User: The target is the small subunit of bacterial acetolactate synthase.

Target sequence: MSVTNAAILKLTVKNHPGVLSHVCGLFARRAYNLEGVMVRPVRDASHLSRMWLLVNEEDRLIQLIRQTEKLADVISVEQHPMKGSAFEATQEYFI

Starting minibinder sequence: SAAEERARRFVELSEEALVELDEDFTPNPNDPIIATLAMPLSPHSAIVLTVVRDGDRYTLTRRILPEQ

Folding the sequences together gives this model.
């Protein structure tokens, strides 16, 4: 289904193999839809990446954020409102 | 080509998204890779898209992770 009450989770993560798989796996195990992910290295800190998760805002989100924070390579998680539609529009390119 | 135009449009969307998402992001047409985007497929796999910009050429790379 489409993203109806979108929120963005902004993560700072260690740039280790498998960190993306760990995040995706957590969302899957909790049956929480993860609509998209964007990742960039942090400028001047190549051991770190920023990761933006496109999610629907549901009652369970706060609990899921705390679980995400506990993943080994996740340093921080912040919730931000979704601004604009460009991130959602990138989903068309996965087909 | 159609493939290059698709890659260019993906870059434009990705940069627009990053301007909205990351207050420290400044578009740089000389960056060889702008961002990596992923769509989860299952508990242990995702489709990953990466745009490679090499001079005036755009290539959109699609992979499934973890690779088998």
């Amino acid at each position: 289904m489409s993203v109806t009450n979108a929120a963005i989770l902004k993560l700072t993560v260690k740039n280790h193999p498998g960190v993306l798989s760990h995040v995706c796996g957590l969302f899957a195990r909790r049956a929480y839809n993860l609509e998209g992910v964007m990742v960039r290295p942090v400028r001047d800190a190549s051991h770190l990446s920023r990761m933006w998760l496109l999610v629907n805002e549901e009652d369970r989100l706060i609990q899921l954020i705390r679980q995400t924070e506990k993943l080994a390579d996740v340093i921080s998680v912040e919730q931000h409102p979704m601004k604009g539609s460009a991130f959602e529009a990138t989903q068309e390119y996965f087909i | 080509s159609a493939a290059e135009e698709r890659a260019r449009r993906f870059v434009e969307l990705s940069e627009e998204a990053l301007v909205e998402l990351d207050e420290d992001f400044t578009p740089n047409p000389n960056d060889p890779i702008i961002a990596t985007l992923a769509m989860p497929l299952s508990p242990h796999s995702a489709i990953v898209l990466t745009v490679v910009r090499d001079g005036d050429r755009y290539t959109l790379t699609r992979r499934i992770l973890p690779e088998q």

Expert: All structures and binding effects here are model predictions, so experiments might show something different.

User: What does R62N do to the binder in the first round?

Expert: Its predicted effect is negative, so the start remains the running best. Binder R62, on the third strand, only grazes target F94, and the variant has no reliable bound position. So faint a contact hardly explains the drop.

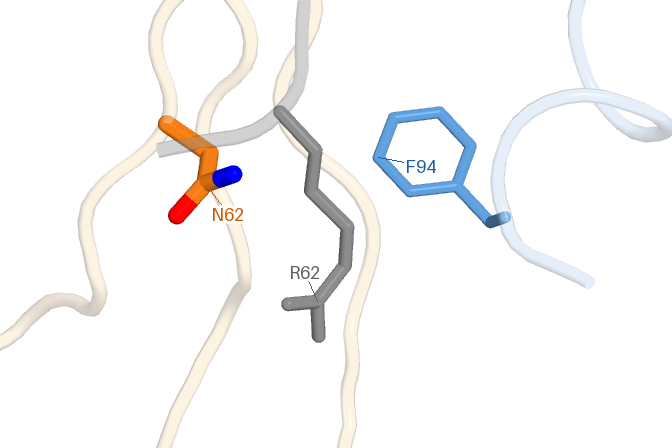
R62N near target F94, with the old side chain gray, the new one orange and target residues blue. Here and below, any dashes link polar atoms that lie close in one sampled model; the description keeps to bonds found in a majority of the models.

User: And A38M?

Expert: The predicted effect is neutral, and alanine stays. Either residue pairs the binder's first strand with target V37 through a backbone hydrogen bond. Methionine adds packing against target L20 and V37, and binder R62 bonds to the target's F94 backbone, without a net benefit.

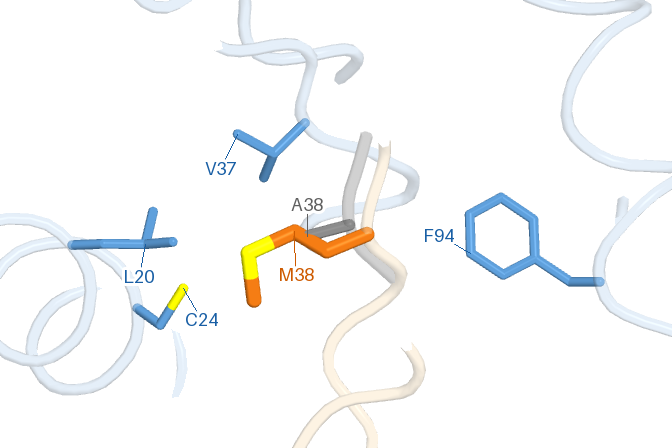
A38M with target L20, C24, V37 and F94.

User: How does F10L fare?

Expert: It has a positive predicted effect and becomes the running best. On the binder's helix, leucine rests against target T90 and Y93 as phenylalanine does, while binder M39 gains contact with target Q91. The smaller hydrophobic side chain may let the surfaces settle closer.

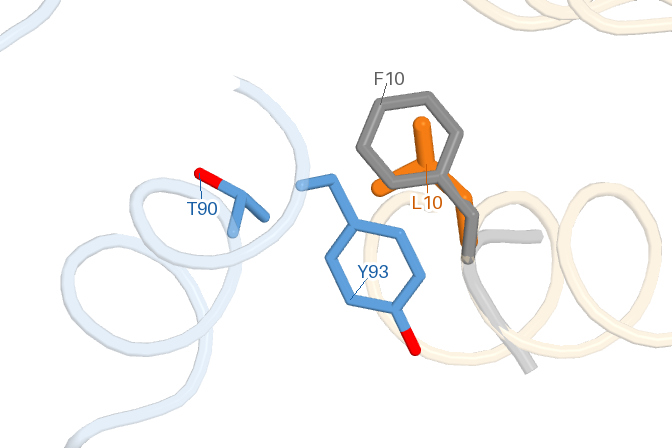
F10L beside target T90 and Y93.

User: What about I47E?

Expert: This round is predicted to be neutral, so isoleucine stays. Glutamate on the binder's second strand keeps the contact with target F94, reaches target I95 and hydrogen-bonds to its backbone. Binder R6 loses its bond to the target's Y93 backbone, possibly offsetting that gain.

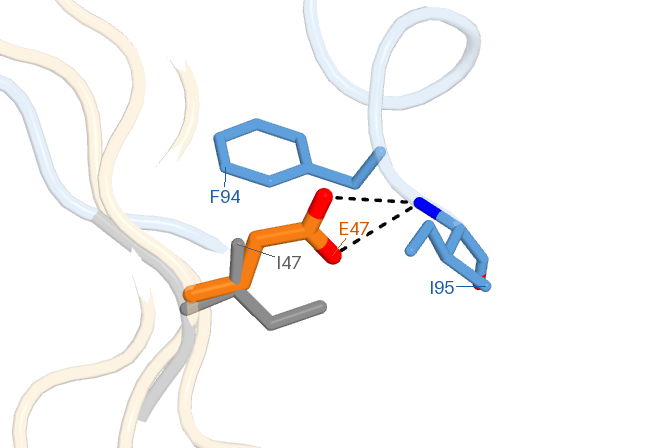
I47E beside target F94 and I95.

User: What happens with L10Y+I47Y?

Expert: The predicted effect is strongly negative, and neither is kept. In the running best, binder L10 meets target T90 and Y93, and binder I47 meets target F94. The variant cannot be placed with confidence. Bulky tyrosines may crowd this patch, but neither can be blamed alone.

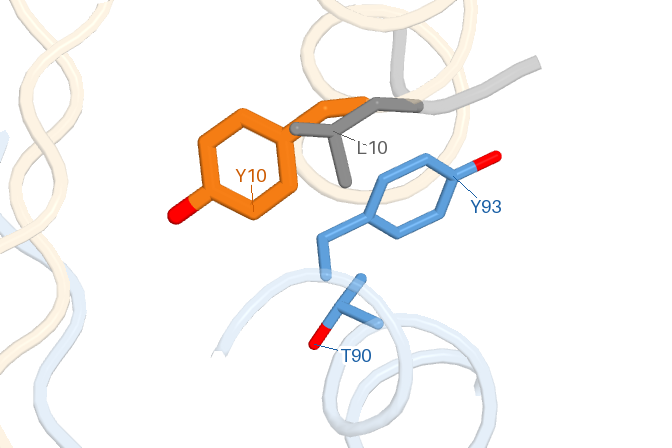
L10Y with target T90 and Y93.

User: And R6L?

Expert: It is rejected, with a large negative predicted effect. R6, on the binder's helix, lies against target Y93 and hydrogen-bonds to its backbone. With leucine, no dependable complex emerges, perhaps because its shorter side chain cannot donate that bond.

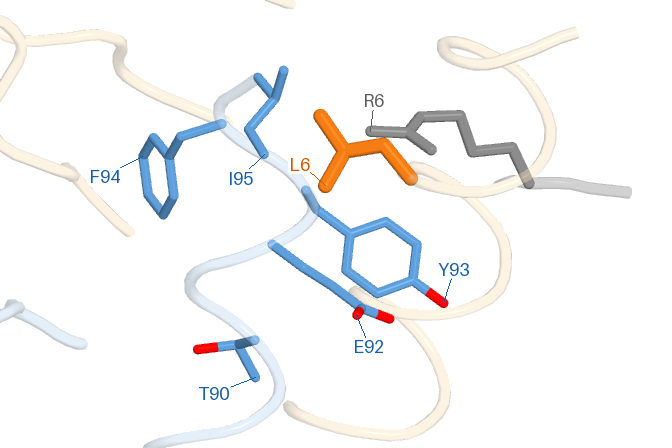
R6L laid onto the earlier design's pose, near target E92, Y93 and F94.

User: How does the round with L18Y+I47L go?

Expert: Its predicted effect is severely negative, and the running best stands. L18, on the binder's helix, sits against target M38, R40 and W52, while binder I47 touches target F94. With both replaced, the binder has no trustworthy placement. Tyrosine may be too bulky at 18, but this round cannot separate the two replacements.

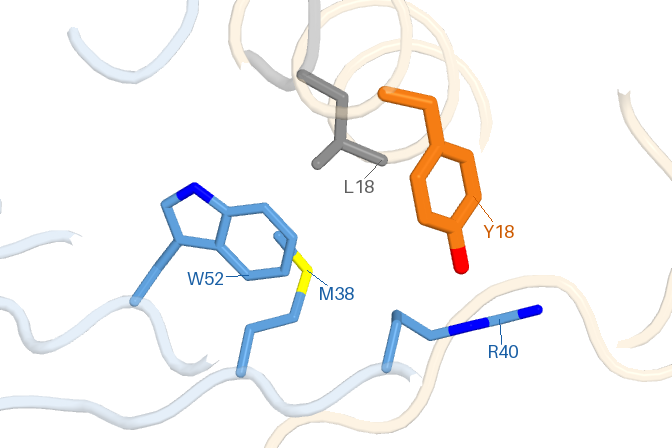
L18Y with target M38, R40 and W52.

User: What does E67L do?

Expert: The predicted effect is positive, and it joins the running best. Binder E67, in a loop, has no lasting target contact, whereas leucine sits against S21 and C24 on a target helix. Binder A38 and L65 also gain contacts with target L20 and S21 respectively, and binder R6 bonds to the target's E92 backbone. This uncharged patch probably suits leucine because it is easier to bury than glutamate.

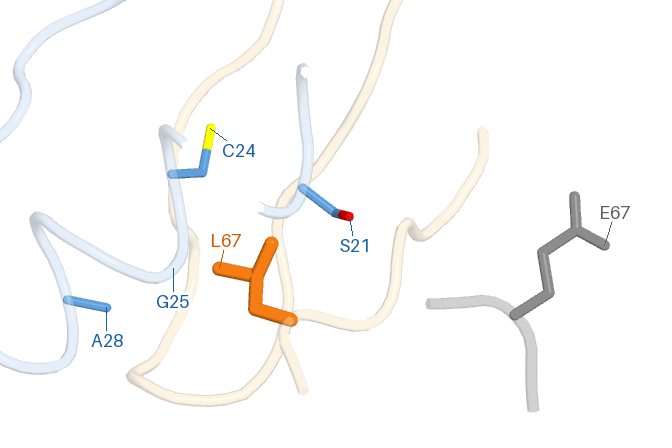
E67L near target S21, C24, G25 and A28, with the old binder laid onto the new pose.

User: How about L21P?

Expert: The predicted effect is sharply negative, so leucine stays. At the end of the binder's helix, L21 nestles against target I8, W52 and F87, and its backbone hydrogen-bonds to that tryptophan. Proline leaves the binding arrangement uncertain, plausibly by removing hydrophobic bulk and distorting the helix.

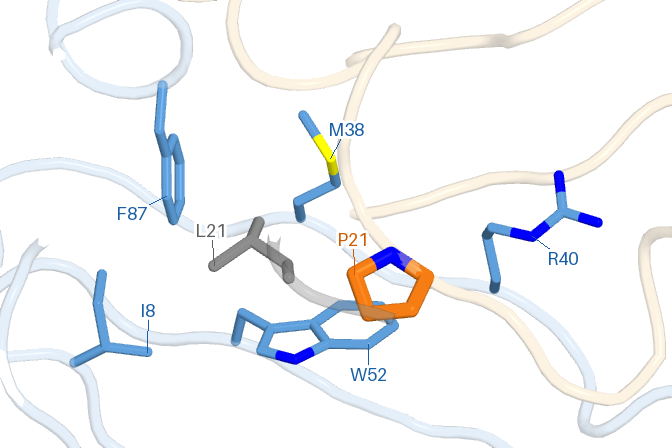
L21P laid onto the earlier design's pose, near target I8, W52 and F87.

User: And R62L?

Expert: With a neutral predicted effect, it is not carried forward. Binder R62 now bonds to the target's Y93 backbone. Leucine makes no persistent contact, and binder R6 loses its bond to target E92, so both bonds seem dispensable. Leucine may suit a strand better than asparagine does, though the two are tried in different designs.

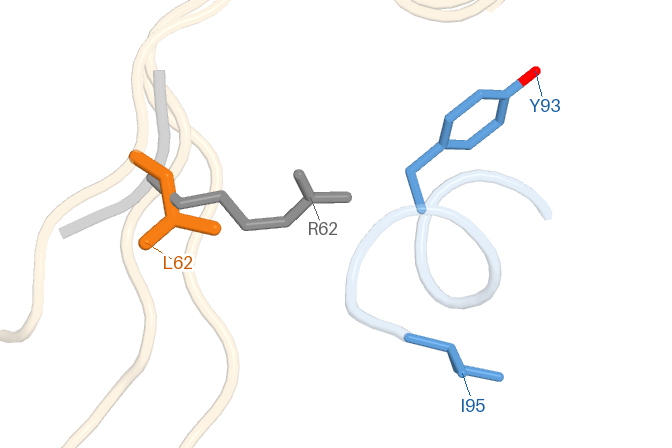
R62L with target Y93 and I95.

User: What comes of P40W?

Expert: A strongly negative predicted effect leaves the running best unchanged. Binder P40, on the first strand, touches L34 in a target loop, and the variant finds no convincing placement. Tryptophan may be too large, or proline's rigidity may matter.

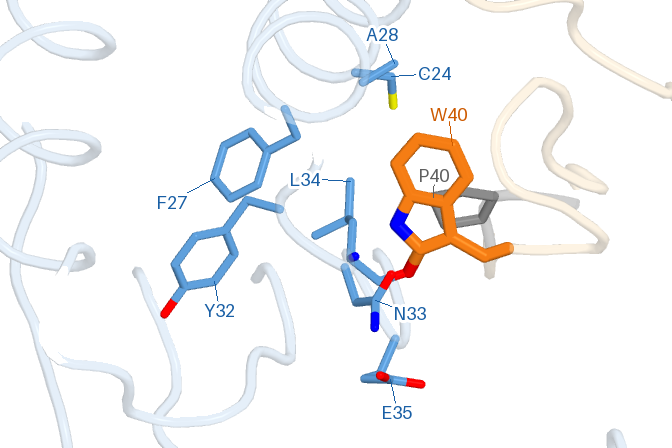
P40W amid target residues including A28, Y32 and L34.

User: What does I47E do on the current running best?

Expert: Here the predicted effect is positive, and it is kept. Glutamate again retains target F94 and adds packing and a backbone hydrogen bond at target I95. Binder R6 now loses its bond to target E92 instead of Y93. That may be a cheaper trade, with L67 present in the binder.

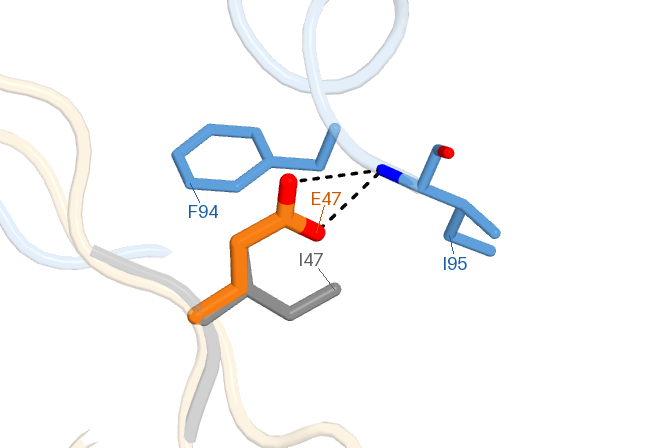
I47E with target F94 and I95.

User: And I34T?

Expert: It comes out neutral in the predictions and is not adopted. Binder I34, on the first strand, bonds through its backbone to target R40. Threonine holds no stable contact, while binder E20 picks up one with target G84.

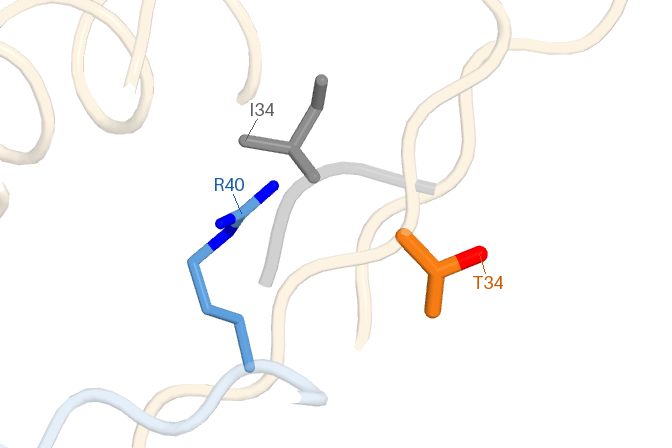
I34T near target R40.

User: What about I33F+I34T?

Expert: Together they have a positive predicted effect, and both enter the running best. Binder I33 only brushes target R40, whereas phenylalanine packs against it, possibly because aromatic rings pair well with arginine's flat, charged end. Binder T34 keeps the backbone bond to that arginine and adds contact with target P41, while binder V48 reaches target L20. Since I34T alone is neutral, phenylalanine appears important, though it may depend on threonine.

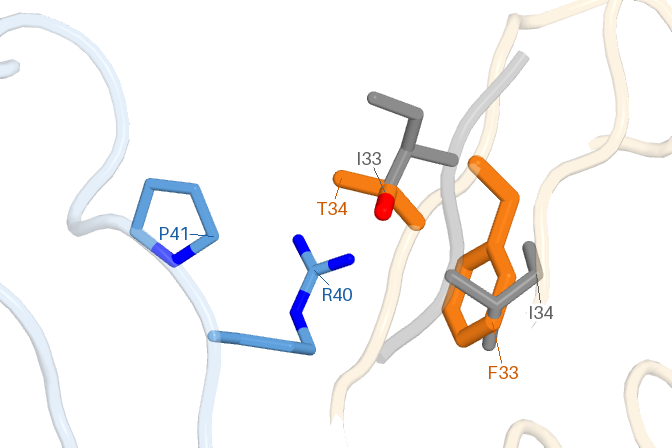
I33F+I34T beside target R40 and P41.

User: How does P43K fare?

Expert: The predicted effect is neutral, so proline remains. Either residue in this binder loop only skims target A28, and a new contact between binder M39 and target E35 brings no evident advantage.

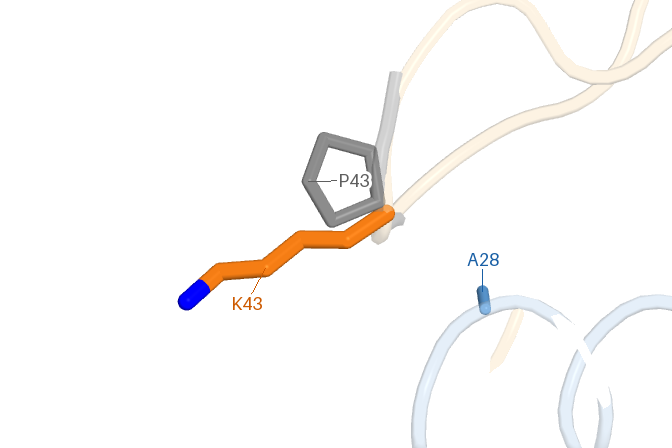
P43K near target A28.

User: And A38E?

Expert: The predicted effect is heavily negative, and alanine is retained. Glutamate preserves the packing and backbone bond with target V37 but exchanges target L20 for C24, and binder V48 also loses target L20. Given the earlier tolerance of methionine, charge in a hydrophobic patch is a likelier cause than size.

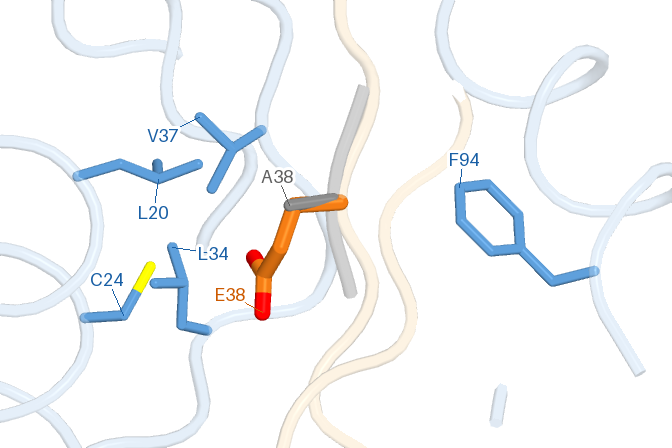
A38E among target L20, C24, L34, V37 and F94.

User: Which design is best overall?

Expert: The one carrying F10L+I33F+I34T+I47E+E67L, whose predicted effect relative to the start is strongly positive.

Its sequence: SAAEERARRLVELSEEALVELDEDFTPNPNDPFTATLAMPLSPHSAEVLTVVRDGDRYTLTRRILPLQ

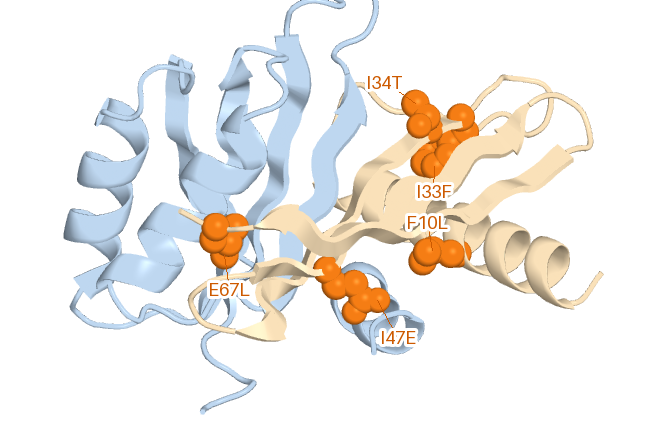
The whole final complex, target pale blue and binder pale orange, with side chains that differ from the start as orange spheres.

User: What does this target want from a binder?

Expert: The predictions favor a strand paired with the target's backbone, through binder T36 and A38 to target V39 and V37, surrounded by hydrophobic packing. On the binder's helix, they favor arginine at 6 and leucine at 10 against target Y93, and leucines at 18 and 21 around target W52. Binder L37, M39 and L49 cover target F94.

At the edges, they favor aromatic F33 with T34 on the binder beside target R40 and P41, a nonpolar residue at binder 67 against target S21 and C24, and, in that setting, glutamate at binder 47 reaching the target's I95 backbone. They disfavor negative charge at binder 38, tryptophan at 40, proline at 21, leucine at 6, asparagine at 62 and the tyrosine-containing double replacements.